# Side-chain replacements in a minibinder against the magnesium transport protein CorA

The target is CorA from Gammaproteobacteria, possibly a single domain of it: MINAFALEDARLVRIDESTEPLNTAIWLDLIEPTVEERETLQESLGQSLASFLELEDIEASARFFEDEDGLHLHSFFYCEDENDYADLASVAFTVRDGRLFTLRDRELPAFRLYRMRSRNQRLIECNSYELLLDLFETKIEQLADVIENVYADLEN

The starting design is a 93-residue minibinder: PSKEDKNVEKLIKIILALYDTLDIFQQMLASDLINRIFNKAVKSKNIVKESIEMVKDHPEVKILEDMFDELDKKADEVGEKLKKEEEERKRKN

The two are predicted to dock like this:
């Protein structure tokens, strides 16, 4: 699945692929993209995503680096399964040519929370690095909420 | 597993996610990109400190506190660097 977002009046707006080209996006959020989705995206951007897709296989020790293709990092995002078991999902991030790419294997609470909040927020810098930090801020806030819930359960 | 065992596992995973975040923020602060995002990174760092305080009664938190202290020191170093760079720009103009 591809979730594409552009800036409209300093706000994130989801792109409808039928009405707007993907190369206008400032944020491309990929959830288990199919081979066809990857090919369509590469054609629309006029660029290879091979280096970004290779980040799925990089160990934690290589989780932050910059090269000719951009800034790259991995981060663990907290989630819970349907049985209330805690898990960490790895998310790959690339910032390249003013765009943020995110690659993940599932829906994540911090991403859902950020998308909801972004509807009512204007970006200040209006750039992909601001988006990257906004996602990390939301990750931290989600972690704080889980901590509060755990301690409330332990006290009761 | 019991409810208590699930809650312990949640806290372990949260501590690992905070560790991951502090490591990434330290690397962001070392990056040449920080000039563009420094004020936002400082805000995010302060939110991490609040989360560490919420889990302070766990022994594993000592690692997070040490990482936060290193991050805070690095943020001070970056802040001083940006201040010097701005002073140089003013002198050239």
């Amino acid at each position: 699945m591809i979730n594409a977002f552009a800036l409209e009046d300093a706000r994130l707006v989801r792109i409808d692929e039928s009405t707007e080209p993907l190369n206008t996006a400032i944020w491309l959020d990929l959830i288990e993209p199919t081979v066809e989705e990857r090919e369509t995206l590469q054609e629309s951007l006029g660029q290879s995503l091979a280096s970004f897709l290779e980040l799925e296989d990089i160990e934690a020790s290589a989780r932050f680096f910059e090269d000719e293709d951009g800034l790259h990092l991995h981060s663990f995002f907290y989630c819970e399964d349907e049985n209330d078991y805690a898990d960490l999902a790895s998310v790959a991030f690339t910032v390249r040519d003013g765009r943020l790419f995110t690659l993940r294997d599932r829906e994540l609470p911090a991403f859902r929370l950020y998308r909801m909040r972004s509807r009512n927020q204007r970006l200040i810098e209006c750039n992909s690095y601001e988006l990257l930090l906004d996602l990390f801020e939301t990750k931290i806030e989600q972690l704080a909420d889980v901590i509060e819930n755990v301690y409330a359960d332990l006290e009761n | 597993p019991s409810k208590e065992d699930k809650n312990v596992e949640k806290l372990i995973k949260i501590i690992l996610a905070l560790y991951d975040t502090l490591d990434i923020f330290q690397q962001m602060l070392a990056s040449d990109l920080i000039n563009r995002i420094f004020n936002k990174a400082v805000k995010s760092k302060n939110i991490v400190k609040e989360s560490i305080e919420m889990v302070k009664d766990h022994p594993e938190v000592k690692i997070l506190e040490d990482m936060f202290d290193e991050l805070d020191k690095k943020a001070d170093e970056v802040g001083e660097k940006l201040k010097k760079e701005e002073e140089e720009r003013k002198r050239k103009n």

The site combines a helical face of CorA with neighboring strands and loops. Along the helix, target Leu133, Phe136, Ile140, Leu143, Ile147 and Val150 form a hydrophobic strip bordered by charged residues, including Asp134, Glu137 and Lys139. The binder's first helix lies against both this strip and the strands, while its second helix follows the helical face. All structures and binding outcomes here come from a computational model, and none is measured experimentally.

Each mutant is built on the running best, initially the starting design, and compared with it.

## Met54Tyr

Binder Met54, in the second helix, rests against target Ala144, Ile147 and Glu148. Replacing it with tyrosine has a neutral predicted effect, and the starting design remains the running best.

The tyrosine finds no consistent partner, and binder Lys43 loses its salt bridge to target Glu137. These losses carry no clear cost, which suggests that the methionine contributes little in this pose.

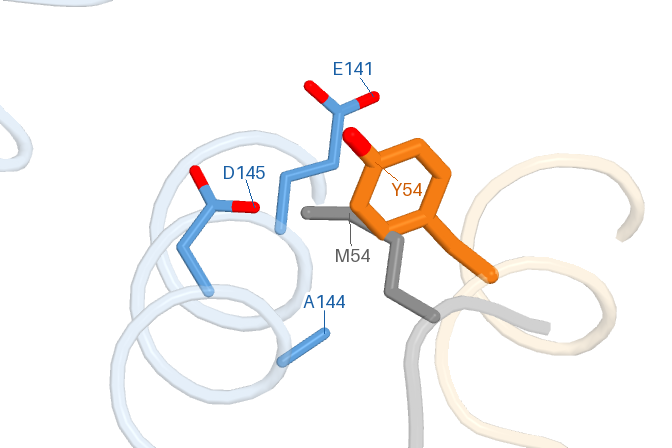
Met54Tyr near target Glu141, Ala144 and Asp145, with the old binder overlaid on the new pose, the old side chain gray, the new one orange and target residues blue. Each close-up shows one of several predicted models, with close polar atoms joined by dashes; the text follows the consensus of the predictions, so the two can differ.

## Ala17Asn/Leu18Glu

Binder Ala17 and Leu18 sit together in the first helix, both touching target Leu143. With asparagine and glutamate in their places, the mutant is far less likely to bind, by the model, and neither replacement is kept.

The model cannot place this binder reliably, so no new contacts can be assigned. A likely cause is the cost of burying polar groups, one of them charged, against the hydrophobic strip. The share due to each replacement is unknown.

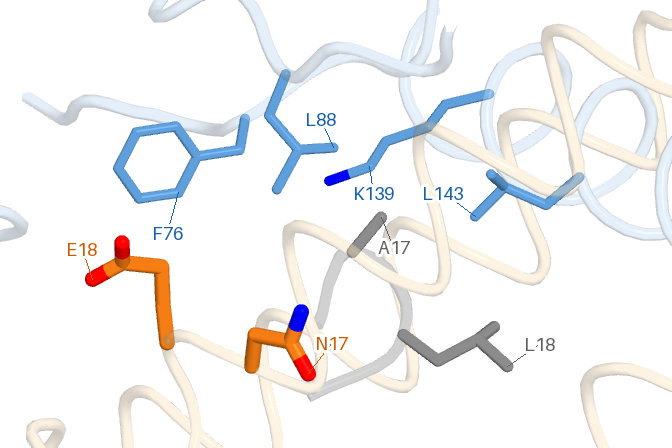
Ala17Asn/Leu18Glu overlaid on the earlier design's pose, with target Phe76, Leu88, Lys139 and Leu143.

## Ala41Ile

Binder Ala41, in the second helix, only grazes target Leu133. The isoleucine mutant is expected to be a much stronger binder, and it becomes the running best.

Ile41 makes full contact with target Leu133, and binder Leu11 gains a contact with target Tyr151. The larger hydrophobic side chain probably fills space that alanine's methyl group leaves open, seating the second helix more closely on the strip.

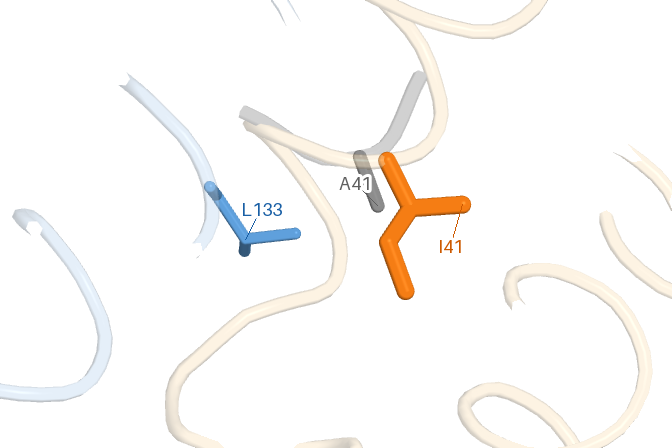
Ala41Ile beside target Leu133.

## Ile47Lys

Binder Ile47, further along the second helix, lies against target Glu137 and Ile140. The predicted effect of lysine here is positive, and the replacement is carried forward with Ile41.

The pose shifts, and Lys47 meets target Ile147 and Tyr151. Binder Arg36 gains salt bridges to target Asp134 and Glu137, and binder Leu33 reaches target Leu133. In exchange, binder Leu11, Ile14 and Phe25 lose their respective contacts with target Tyr151, Leu143 and Ile140. Lysine's long aliphatic stem can lie on hydrophobic surface while its charge stays in water, but the benefit may come from the rearrangement as a whole.

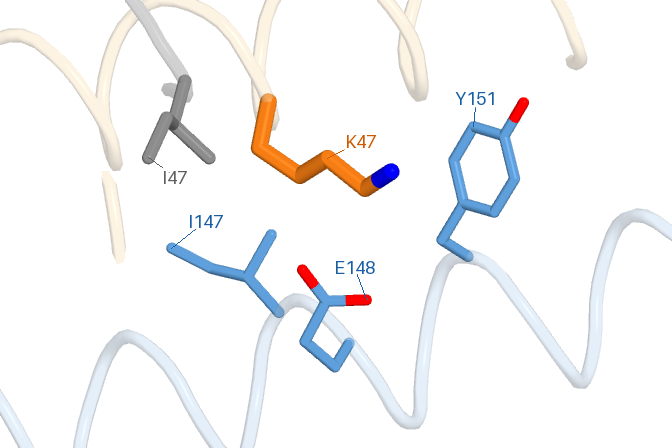
Ile47Lys with target Ile147, Glu148 and Tyr151, the old binder overlaid on the new pose.

## Asp20Asn

Binder Asp20, in the first helix, forms salt bridges with target Arg63 and Lys139 and hydrogen bonds with Ser75 and the Phe76 backbone. Its replacement by asparagine is predicted to be harmless, though no improvement, and Asp20 stays.

Asn20 keeps those hydrogen bonds and trades the salt bridges for a hydrogen bond to target Lys139. Binder Asp23 loses its salt bridge to target Arg63, the binder's Ala17 backbone loses its bond to target Lys139, and binder Ile24 gains contact with target Ala62. Hydrogen bonding seems sufficient here without the negative charge.

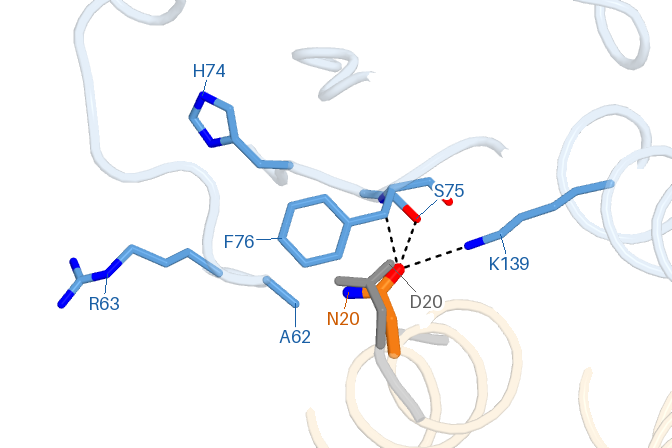
Asp20Asn among target Ala62, Arg63, His74, Ser75, Phe76 and Lys139.

## Ile14Phe/Leu29Pro

Binder Ile14, in the first helix, contacts target Val146 and Ile147, while binder Leu29, in the loop after that helix, has no regular target partner. Phenylalanine and proline at these positions are together predicted to be helpful, and both enter the running best.

Phe14 keeps the isoleucine's contacts and recovers target Leu143, while Pro29 only brushes target Tyr129. Binder Ile37 gains contact with target Leu133, but salt bridges from binder Asp23 to target Arg63 and from binder Arg36 to target Asp134 disappear. Fuller coverage of the strip or a stiffer loop could explain the gain, and this mutant does not separate them.

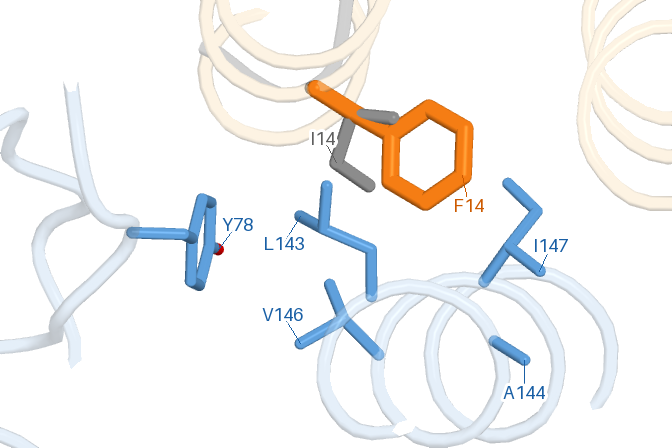
Ile14Phe with target Tyr78, Leu143, Ala144, Val146 and Ile147.

## Ser31Trp

Binder Ser31, in the same loop, makes marginal contact with target Leu133. With tryptophan there, the design is about as likely to bind as before, by the model, so serine is retained.

Trp31 lies against target Tyr129 and Leu133, and binder Met28 also reaches that leucine. The added contacts do not explain the unchanged outcome.

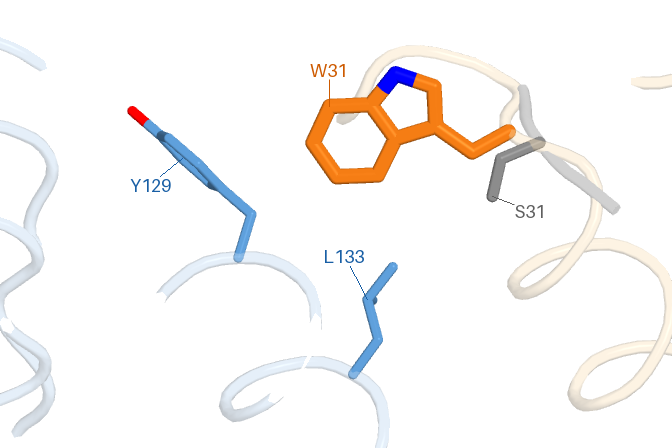
Ser31Trp beside target Tyr129 and Leu133.

## Gln27Leu

Binder Gln27 ends the first helix and leans on target Phe64. The leucine mutant is expected to be neither a stronger nor a weaker binder, and it is set aside.

Leu27 touches the same ring, and far along the helix binder Asn7 gains a hydrogen bond to target Asp153. Glutamine's methylene groups may already supply the contact this position needs.

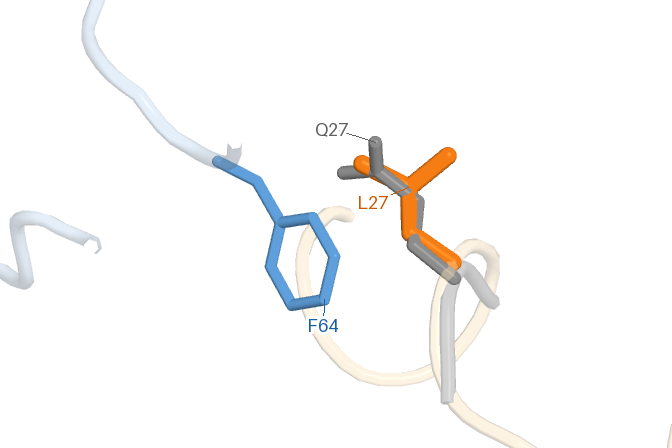
Gln27Leu against target Phe64.

## Leu33Lys/Ser51Leu

In the second helix, binder Leu33 contacts target Leu133, and binder Ser51 skims target Ile147, Tyr151 and Leu154. Changing them to lysine and leucine has no clear predicted effect, and the running best stands.

Lys33 keeps the contact with target Leu133 and adds salt bridges to Glu130 and Asp134. Leu51 settles against target Ile147, Val150 and Tyr151, while binder Lys47 loses contact with that tyrosine. The leucine may partly take over surface already covered, although opposing effects of the two replacements cannot be excluded.

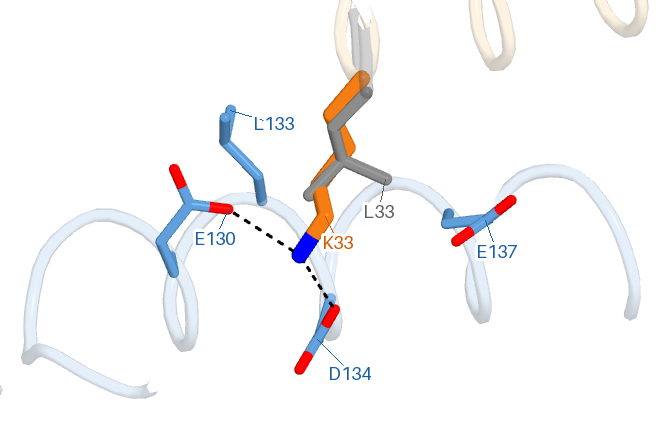
Leu33Lys with target Glu130, Leu133, Asp134 and Glu137.

## Ile24Gln/Lys40Tyr

Binder Ile24, in the first helix, sits among target Phe64, Leu73, Ser75 and Phe136. Binder Lys40, in the second, forms salt bridges with target Glu137 and Glu141. The paired change to glutamine and tyrosine is predicted to be neither helpful nor harmful, and it is not adopted.

Gln24 still touches target Phe136 and hydrogen bonds to the His74 backbone, while Tyr40 rests on target Ile140 and Glu141. One position exchanges nonpolar contact for a polar bond and the other does roughly the reverse, so gains may balance losses.

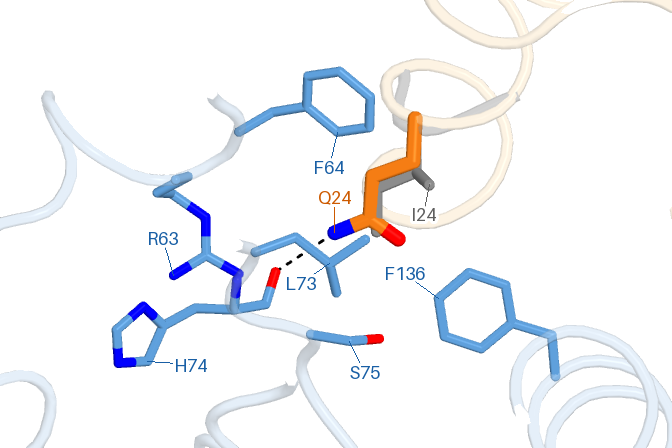
Ile24Gln among target Arg63, Phe64, Leu73, His74, Ser75 and Phe136.

## Lys47Leu

Binder Lys47 lies across target Ile147 and Tyr151. By the model, a leucine here leaves the likelihood of binding about the same, and lysine is kept.

Leu47 holds both contacts and also touches target Glu148. The earlier benefit of Ile47Lys therefore seems not to require a positive charge. Shape may matter more, since leucine and lysine both lack isoleucine's branch next to the backbone and fit readily into a helix.

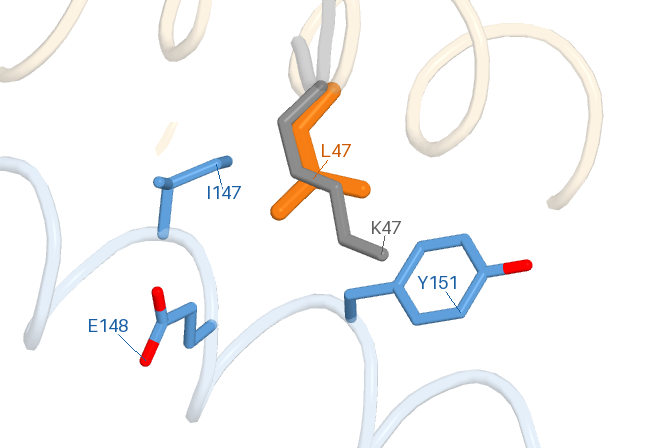
Lys47Leu with target Ile147, Glu148 and Tyr151.

## Leu33Tyr

Binder Leu33 meets target Leu133 near the acidic border of the strip. Tyrosine at this position is expected to give a binder of similar strength, so the running best is unchanged.

Tyr33 preserves that contact and hydrogen bonds to target Asp134 and Glu137. As with lysine here, the extra polar bonds bring no evident gain, perhaps because they replace equally good interactions with water.

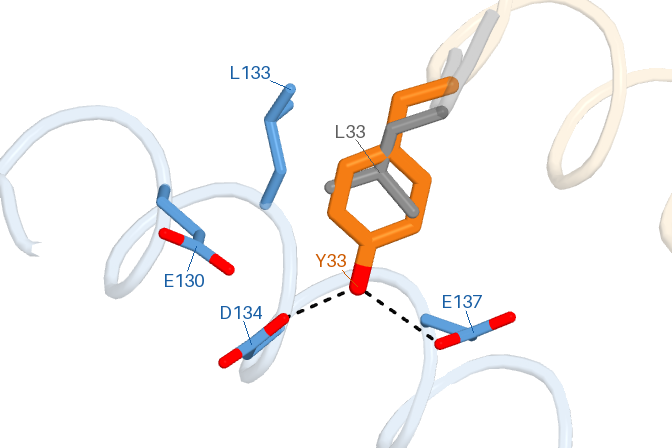
Leu33Tyr with target Glu130, Leu133, Asp134 and Glu137.

## Ala17Leu

Binder Ala17 touches target Leu143, and its backbone hydrogen bonds to target Lys139. For the leucine replacement the predicted effect is neutral, and alanine remains.

Leu17 reaches target Phe76, Phe77, Tyr78, Leu88, Lys139 and Leu143. Binder Phe14 gains contacts with target Tyr78 and Val150, while binder Lys13 loses its contact with that tyrosine. There appears to be room for a larger side chain, so the predicted harm of Ala17Asn/Leu18Glu more likely reflects polarity at one or both positions than crowding at 17.

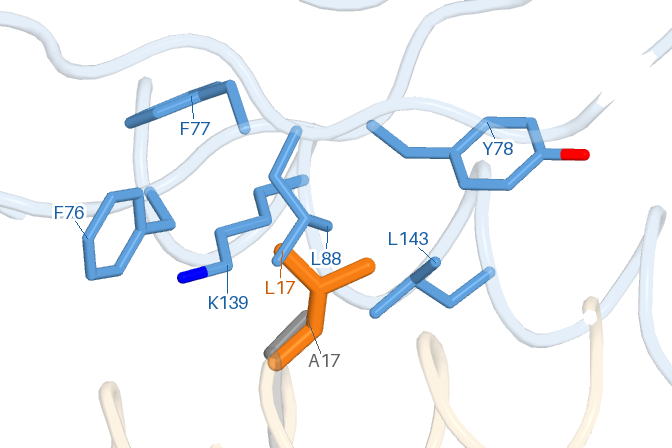
Ala17Leu among target Phe76, Phe77, Tyr78, Leu88, Lys139 and Leu143.

## Lys47Arg

Arginine replaces binder Lys47, whose partners are target Ile147 and Tyr151. The exchange is predicted to be harmless but offers no advantage, and it is not carried forward.

Arg47 retains both partners and adds a salt bridge to target Glu148. Lysine, leucine and arginine thus fare alike, which suggests that their shared nonpolar contacts count for more than the group at the tip.

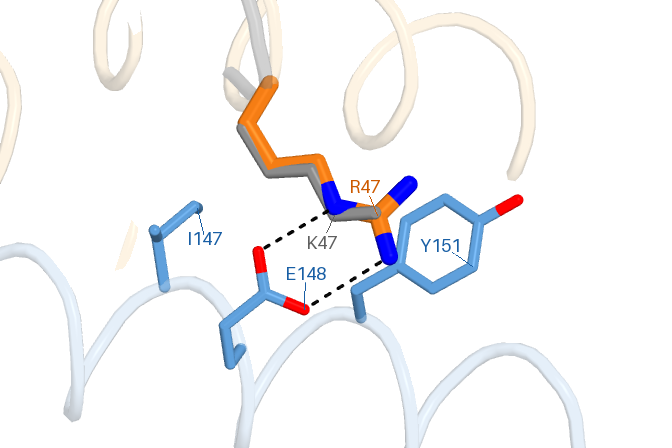
Lys47Arg with target Ile147, Glu148 and Tyr151.

## Phe14Leu

Binder Phe14 covers target Leu143, Val146 and Ile147. With leucine instead, the mutant is expected to bind about equally well, and phenylalanine stays.

Leu14 reaches the same residues as well as target Tyr78, so an aromatic ring appears unnecessary. Both side chains touch target Leu143, which Ile14 loses after the pose shift, but Pro29 remains a possible source of the earlier gain.

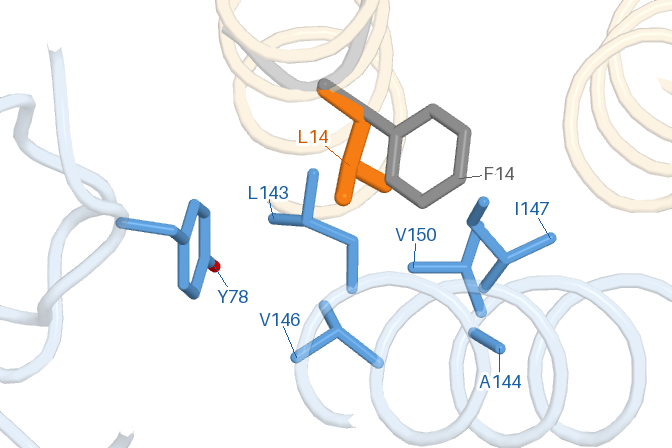
Phe14Leu with target Tyr78, Leu143, Ala144, Val146, Ile147 and Val150.

## Gln27Met

Binder Gln27, in contact with target Phe64, is changed to methionine. The predicted effect is neither positive nor negative, and glutamine is retained.

Met27 meets the same ring and gains no other partner. Together with the leucine mutant, this suggests that greater hydrophobicity offers little here.

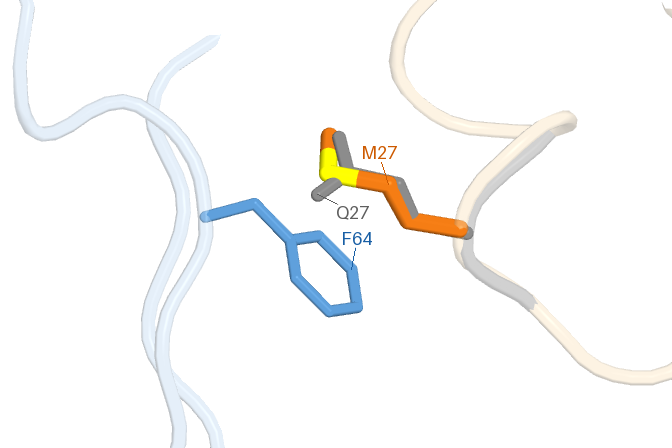
Gln27Met against target Phe64.

## Final design: Ile14Phe/Leu29Pro/Ala41Ile/Ile47Lys

The best design overall has this sequence: PSKEDKNVEKLIKFILALYDTLDIFQQMPASDLINRIFNKIVKSKNKVKESIEMVKDHPEVKILEDMFDELDKKADEVGEKLKKEEEERKRKN

It is expected to be a much stronger binder than the starting design, and its interface is modelled with confidence.

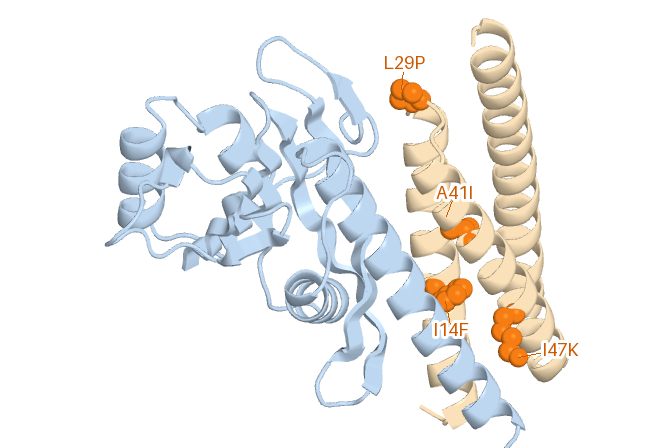
The final complex, with CorA pale blue, the binder pale orange and the side chains of Ile14Phe/Leu29Pro/Ala41Ile/Ile47Lys as orange spheres.

## What the predictions favor against CorA

The predictions favor nonpolar coverage of the target's helical strip by both binder helices. In the first, binder Leu11, Phe14, Ala17, Leu18, Ile24 and Phe25 span the surface from target Val150 to Phe136, and leucine serves equally well at 14 or 17. In the second, isoleucine in place of alanine at 41 gives the largest predicted gain, initially touching target Leu133 and, in the final design, Ile140. Binder position 47 favors a side chain that lies across target Ile147 and Tyr151, as lysine, leucine and arginine all do. The separate value of binder Pro29 is unresolved.

Polar contacts flank this core. Binder Lys10 pairs with target Glu80 and Asp84, and binder Arg36 and Lys40 with target Glu137. Binder position 20 suits a short hydrogen-bonding side chain, either aspartate or asparagine, facing target Ser75, Phe76 and Lys139.

The replacements tried at binder positions 27, 31 and 33 bring no predicted benefit, even when they add contacts. Glutamine at 24 is tolerated, at least alongside Tyr40. The change to avoid is placing polar and charged side chains together at binder positions 17 and 18, where they face target Leu143.